Minibinder variants against Boletus edulis lectin

The starting design is a 66-residue minibinder that lays its first strand along an exposed strand of Boletus edulis lectin, with a helix resting alongside. All structures and binding effects described here are computed rather than measured.

Target sequence: TYSITLRVFQRNPGRGFFSIVEKTVFHYANGGTWSEAKGTHTLTMGGSGTSGVLRFMSDKGELITVAVGVHNYKRWCDVVTGLKPEETALVINPQYYNNGPRAYTREKQLAEYNVTSVVGTRFEVKYTVVEGNNLEANVIFS

Starting design: GARRITRREAERIVADLSVLVPEYGIRIEFSQSTEDPDDADAPIDTILDIFYGGPEPVARFVFTSR

Here is the predicted structure of the unmutated complex.
């Protein structure tokens, strides 16, 4: 069993306040679930090879996804920005698999990723516990 | 009770409901699975759960895609 606990920090509300509008889990053996407590979000996974995506929408309409998972026993993450309404987490999560267009990103097994969207919002995912079965990461909007 | 839908119907439901999620407290959650994450031909089974006002889904839809 693996878990990834995300803490979300929104440090620049002038660019909009983000809410989660969609949660997905993608797995191939042992299932997975999202749970939530006091501003943290935990993806619990039955084994390696599972991931989840949180899709965020700001009160100004900006759409992004944060992806986290475990691939070949190492954590990975990604952020996709500039999303159209039809580019949902349901569409994006599987793109990390089945030789899809984002499979290479999963395979990089990144411990951190950051990007600034075309409208100037900066997004960062950084694991603070990077190894083991109980992983932790910060998600920072600024 | 899960209801079977198409992938296109699920995508339309998600897109349409997502704009309402913050205002009305709706949660949209998916669980997707495959037997082989490295096989482009392996089918993907999806369960879509919609929550409103409680811990149990008010609607559940399922579909299979490739």
């Amino acid at each position: 069993t693996y878990s990834i606990t995300l803490r979300v920090f929104q440090r620049n509300p002038g660019r909009g306040f983000f809410s989660i509008v969609e949660k997905t889990v993608f797995h191939y053996a042992n299932g997975g679930t999202w749970s939530e407590a006091k501003g943290t979000h935990t993806l619990t996974m039955g084994g390696s090879g599972t991931s989840g995506v949180l899709r965020f929408m700001s009160d100004k309409g900006e759409l992004i996804t944060v992806a986290v998972g475990v691939h070949n026993y190492k954590r990975w993450c990604d952020v996709v920005t500039g999303l159209k309404p039809e580019e949902t987490a349901l569409v994006i999560n599987p793109q990390y698999y089945n030789n899809g267009p984002r499979a290479y990103t999963r395979e990089k097994q990144l411990a951190e990723y950051n990007v600034t969207s075309v409208v100037g919002t900066r997004f960062e995912v950084k694991y603070t516990v990077v190894e083991g079965n109980n992983l932790e990461a910060n998600v920072i909007f600024s | 009770g899960a209801r079977r839908i198409t992938r296109r119907e699920a995508e339309r439901i998600v897109a349409d409901l997502s704009v309402l999620v913050p205002e009305y407290g709706i949660r949209i959650e998916f669980s997707q699975s495959t037997e082989d994450p490295d096989d482009a031909d392996a089918p993907i089974d999806t369960i879509l759960d919609i929550f409103y006002g409680g811990p149990e889904p008010v609607a559940r839809f399922v579909f299979t895609s490739r």

Binder residues Ile28, Phe30, Gln32 and Thr34 form backbone hydrogen bonds with target Lys23, Val25 and His27. From the binder's helix, Val14 rests against target Glu22 and Thr88, and Ser18 hydrogen bonds to target Arg55. Beyond the strand, a binder loop reaches target Tyr28, Tyr97 and Asn98. Each design makes one mutation in the best design so far, initially the starting sequence.

The first design changes binder Thr34 to Ile, where threonine lies against target Phe26 and pairs with the backbone of His27. When this mutation is introduced, predicted binding declines. No reliable pose emerges, so the cause is unclear, though this end of the strand may prefer a small polar side chain.

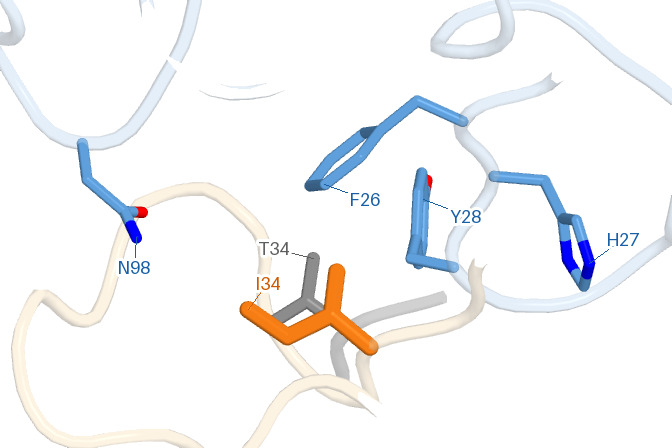
Binder Thr34 to Ile, with the old side chain gray, the new one orange, and target residues including Phe26 and His27 blue. These views use one predicted model apiece and draw its polar contacts as dashes; the text follows the consensus of the predictions, so the two can differ.

Binder Ala40 to Glu alters a loop residue that only grazes target Asn98. Modelled with the target, the variant is probably a weaker binder. Its placement is uncertain, and alanine's slight contact offers no explanation.

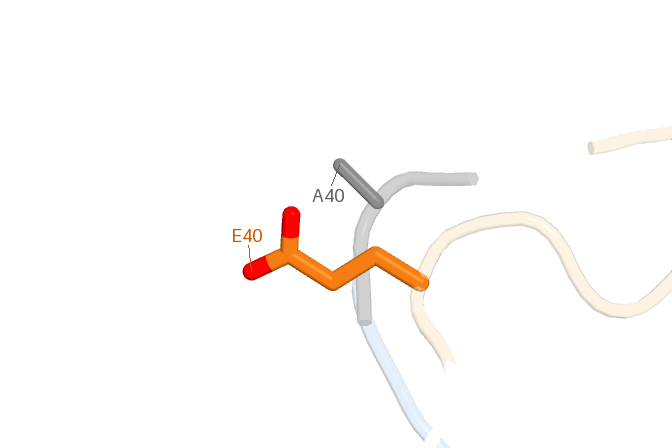
Binder Ala40 to Glu, with the old binder laid onto the new pose and no target residue near enough to draw.

Binder Glu29 to Gln removes a negative charge lying against target Lys23. As a result, predicted affinity is lost. The complex cannot be modelled with confidence, but reduced attraction to the lysine is a plausible cause.

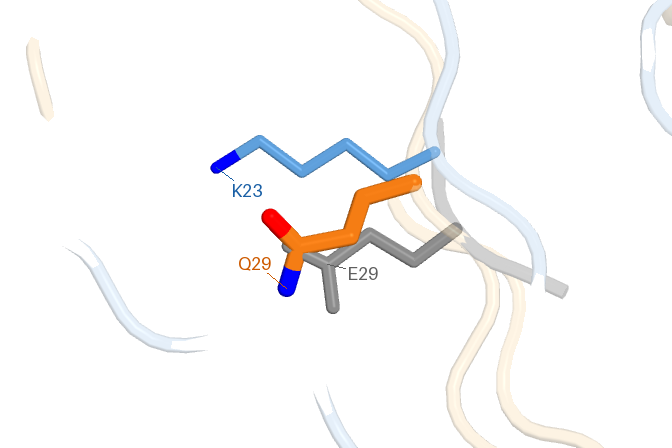
Binder Glu29 to Gln beside target Lys23.

Binder Gln32 to His changes a strand residue that pairs with target Val25 and His27 and touches Phe26 and Pro94. Against the best design so far, predicted binding is about equivalent, and glutamine stays. Histidine keeps those contacts and adds target Leu90 and Asn93, while the helix loses contact with target Glu22 and Met57. The gains and losses may cancel.

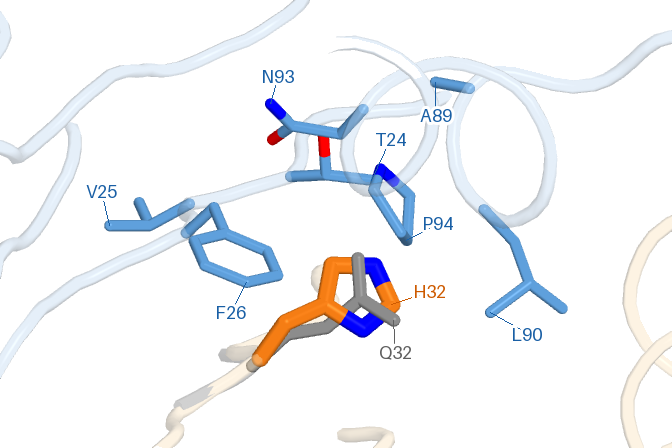
Binder Gln32 to His among target Phe26, Leu90, Asn93 and Pro94.

Binder Ser31 to Tyr puts a large ring where serine brushes target Val25 and His27. With this mutation, the binder is expected to hold the target more loosely. No dependable pose results; the ring may be too bulky beside the paired strands.

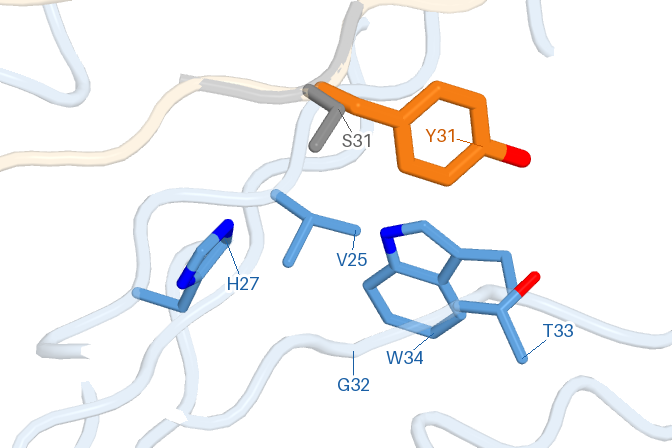
Binder Ser31 to Tyr near target Val25, His27 and Trp34.

Binder Pro37 to Lys replaces a loop residue that nestles against target Tyr28 and Tyr97 and makes a backbone hydrogen bond with Asn98. Evaluated computationally, the mutation hurts binding. The new pose is unresolved, but a flexible, charged chain may be a poor substitute for proline's rigid ring against the tyrosines.

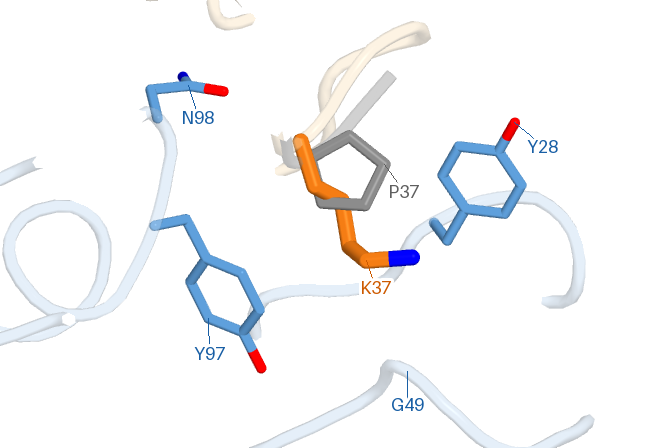
Binder Pro37 to Lys near target Tyr28, Tyr97 and Asn98.

Binder Ser33 to Thr adds a methyl group to a strand residue touching target His27. When it is introduced, predicted binding declines slightly. There is no trustworthy pose to show why.

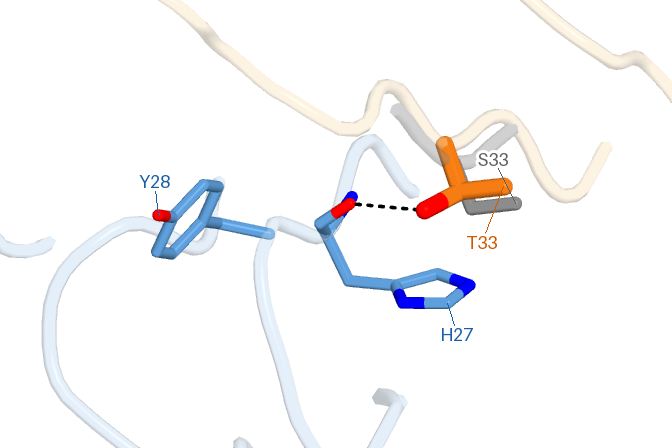
Binder Ser33 to Thr beside target His27 and Tyr28.

Binder Val19 to Pro changes a helix residue in marginal contact with target Met57. The modelled variant is seemingly a stronger binder and becomes the best design so far. Proline touches Met57 just as lightly, and binder Val14 loses contact with target Glu22, so the contacts do not explain the gain. Proline restricts the backbone and may favorably reshape this part of the helix.

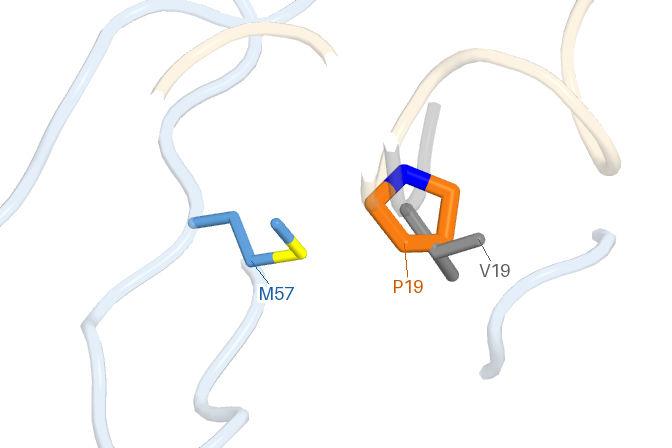
Binder Val19 to Pro beside target Met57.

Binder Arg66 to Val changes the terminal residue, which has no lasting contact with the target. Predicted affinity is essentially neither gained nor lost, and arginine stays. Valine makes no steady contact either, which likely explains the indifference.

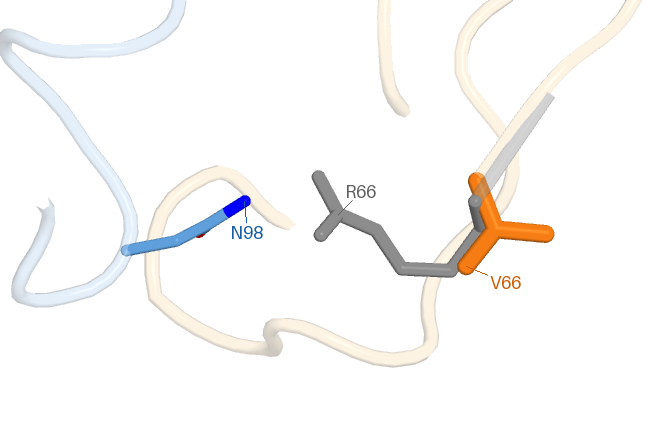
Binder Arg66 to Val, shown with target Asn98.

Binder Ser31 to Asn modestly enlarges the side chain that skims target Val25 and His27. Compared with the best design so far, predicted binding is stronger, and Asn31 is carried forward with Pro19. Asparagine hydrogen bonds to target His27 and the backbone of target Gly32. Its amide seems to reach partners that serine cannot, without tyrosine's bulk.

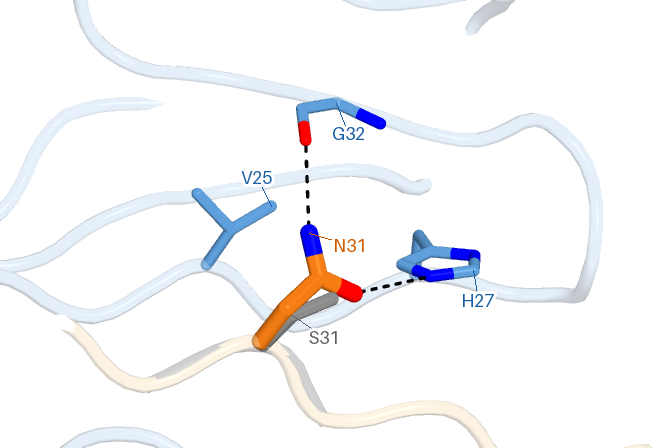
Binder Ser31 to Asn near target Val25, His27 and Gly32.

Binder Glu29 to Trp replaces a residue that now forms a salt bridge with target Lys23 as well as leaning on it. This binder is predicted to hold the target far more loosely, and it has no convincing pose. As with glutamine, the lost charge may matter, and the large ring may add crowding.

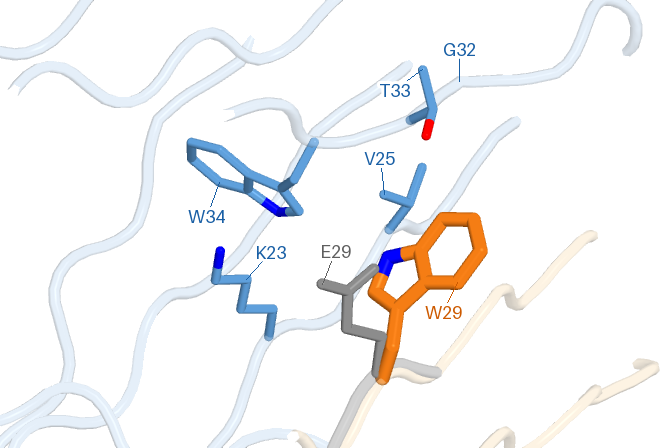
Binder Glu29 to Trp near target Lys23, Val25 and Trp34.

Binder Ser33 to Thr is next made alongside Pro19 and Asn31, with serine still against target His27. In this evaluation, the mutation hurts predicted binding. Threonine adds hydrogen bonds to the side chain and backbone of His27, while binder Val14 loses target Thr88. The local contacts do not account for the decline, a reminder that extra hydrogen bonds need not improve a design.

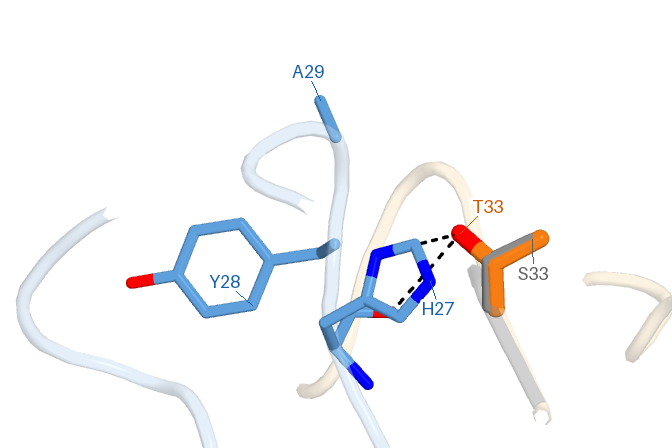
Binder Ser33 to Thr near target His27, Tyr28 and Ala29.

Binder Pro37 to Arg changes the loop residue that meets target Tyr28, Tyr97 and Asn98. When it enters the best design so far, modelled binding declines. Arginine still touches Tyr28 and bonds to Asn98, but loses Tyr97 and brings positive charge near target Arg106. Poorer packing and repulsion could explain both this result and the one for lysine.

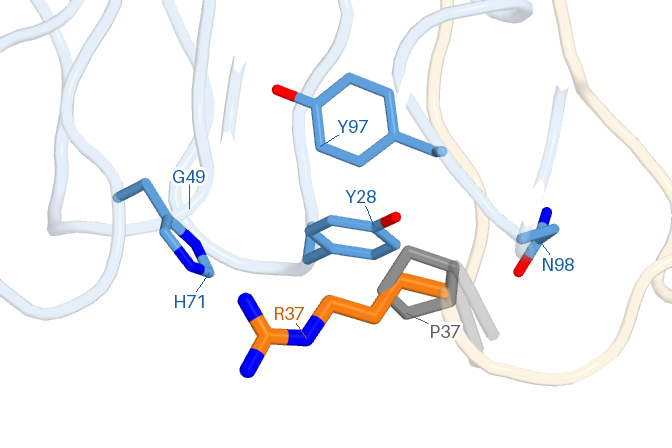
Binder Pro37 to Arg among target Tyr28, Tyr97 and Asn98.

Binder Asn31 to Glu replaces the amide that bonds to target His27 and Gly32 with a longer, acidic side chain. The modelled variant appears to be a weaker binder. Glutamate keeps a bond to His27 but misses Gly32, and binder Glu29 loses its salt bridge. Asparagine likely fits better because it can donate a hydrogen bond to a backbone carbonyl, which charged glutamate cannot.

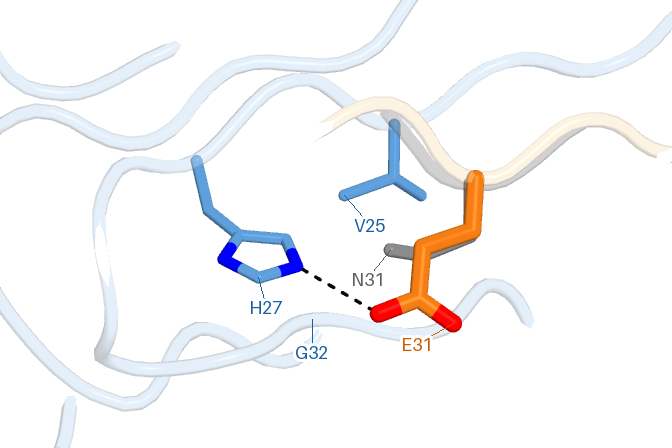
Binder Asn31 to Glu beside target His27 and Gly32.

Binder Ser18 to Phe removes the helix hydroxyl that hydrogen bonds to target Arg55. As a result, a great deal of predicted affinity is lost. No pose is reliable, but the ring cannot replace that bond and may push the helix away from the target.

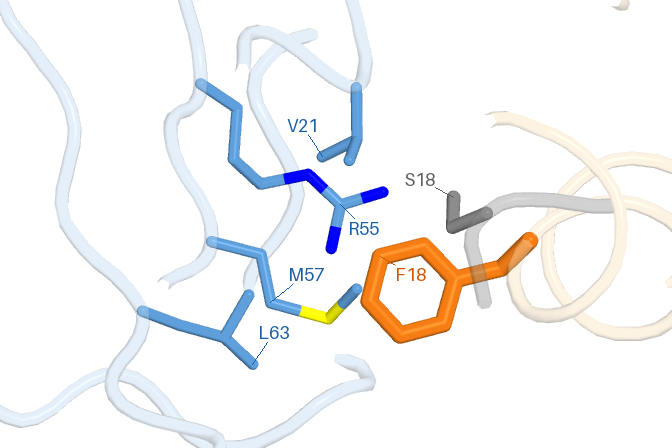
Binder Ser18 to Phe near target Val21, Arg55 and Met57.

Binder Phe30 to Thr shrinks a strand residue that presses on target Glu22, Thr24 and Leu90 and pairs with Lys23 and Val25. Against the best design so far, predicted binding is far stronger, and Thr30 is kept. Threonine retains the backbone bonds and the contacts with Thr24 and Leu90. Binder Val14 and Ile28 now meet target Glu22, and binder Glu11 meets target Val91. Target Lys23 is no longer close to the like charge of binder Arg27, though it also loses binder Glu29. A smaller, strand-favoring side chain may let helix and strand settle together onto the target.

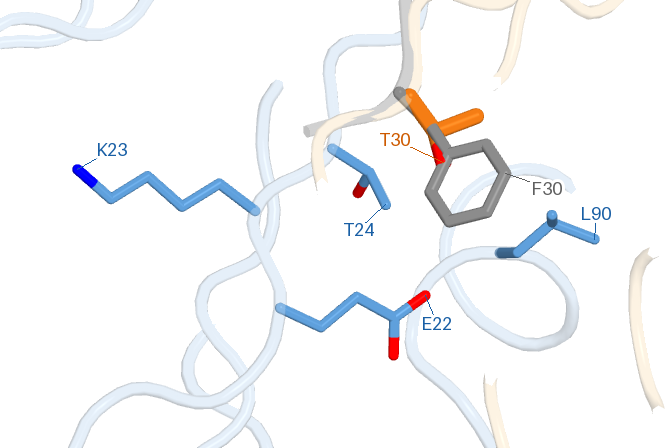
Binder Phe30 to Thr among target Glu22, Lys23, Thr24 and Leu90.

Binder Ser33 to Thr is now made with Thr30 present, again at the contact with target His27. This binder is expected to hold the target about as well as the best design so far, and serine stays. Threonine keeps the contact and bonds to the His27 backbone, apparently to no net benefit.

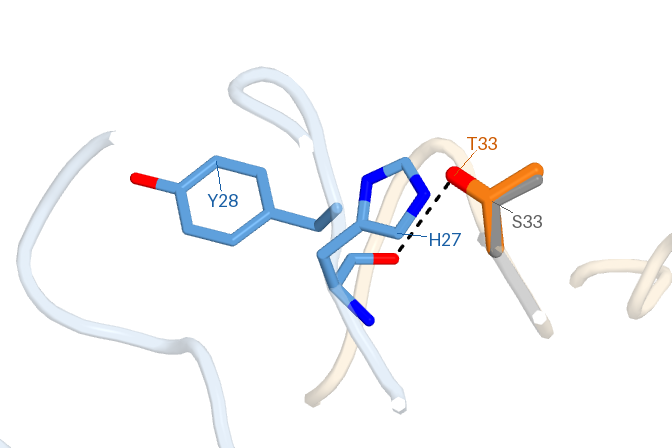
Binder Ser33 to Thr, shown with target His27 and Tyr28.

Binder Val14 to Arg puts a long, positive side chain where valine sits against target Glu22 and Thr88. Evaluated in the model, the mutation hurts binding severely. Arginine keeps Thr88 and bonds to the backbone of target Pro85, but approaches target Arg55, which loses its hydrogen bond with binder Ser18. Helix contacts with target Val21 and Val91 also disappear, suggesting that repulsion and bulk unseat the helix.

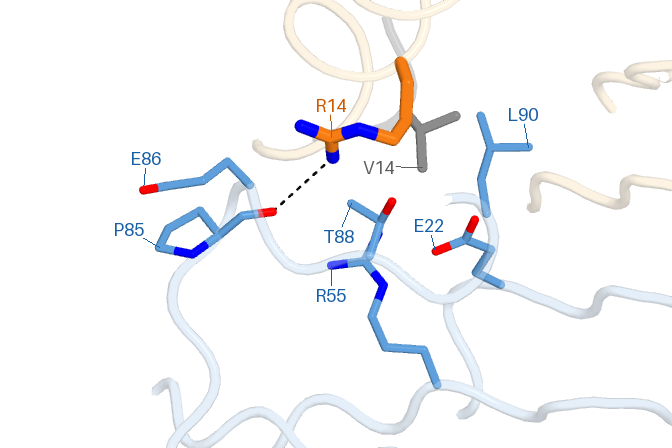
Binder Val14 to Arg near target Glu22, Arg55, Pro85 and Thr88.

Binder Thr46 to Trp enlarges a second-strand residue that just reaches target Leu90. When it is introduced, predicted binding declines sharply. Tryptophan finds no stable target contact, and Leu90 trades its contact with binder Phe63 for ones with binder Arg7 and Glu11. The ring may act indirectly, disturbing how the binder packs around this leucine.

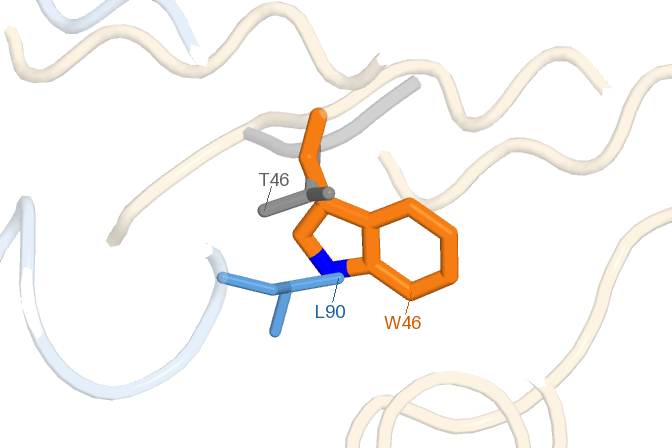
Binder Thr46 to Trp beside target Leu90.

The best design overall combines Val19 to Pro, Ser31 to Asn and Phe30 to Thr. It is predicted to bind far better than the starting design, and its interface is modelled with confidence.

Final design: GARRITRREAERIVADLSPLVPEYGIRIETNQSTEDPDDADAPIDTILDIFYGGPEPVARFVFTSR

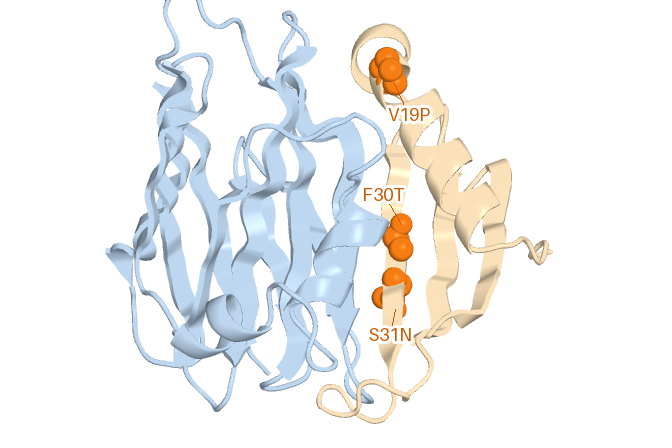
The final complex, with the target pale blue, the binder pale orange, and side chains that differ from the start as orange spheres.

The predictions favor a binder whose strand, from position 28 to 34, pairs with the backbone of target Lys23, Val25 and His27 and carries mostly modest side chains. Binder position 30 does much better with threonine than phenylalanine, and position 31 favors asparagine, which bridges target His27 and Gly32. On the same binder strand, glutamine and histidine serve about equally at 32, serine suffices at 33, and threonine is preferred to isoleucine at 34. Glutamate is favored at 29 in the designs where it meets target Lys23, although the final design lacks that contact.

Around the strand, the predictions favor compact binder residues: Val14 against target Glu22 and Thr88, Ser18 bonding to target Arg55, Pro19 by target Met57, and Pro37 against target Tyr28 and Tyr97. Binder Ile44 and Phe63 add hydrophobic contacts with target Phe26 and Leu90, respectively. The predictions disfavor large aromatic side chains at binder positions 18, 29, 30, 31 and 46, and long, positive ones at 14 and 37, where they can come near target Arg55 and Arg106.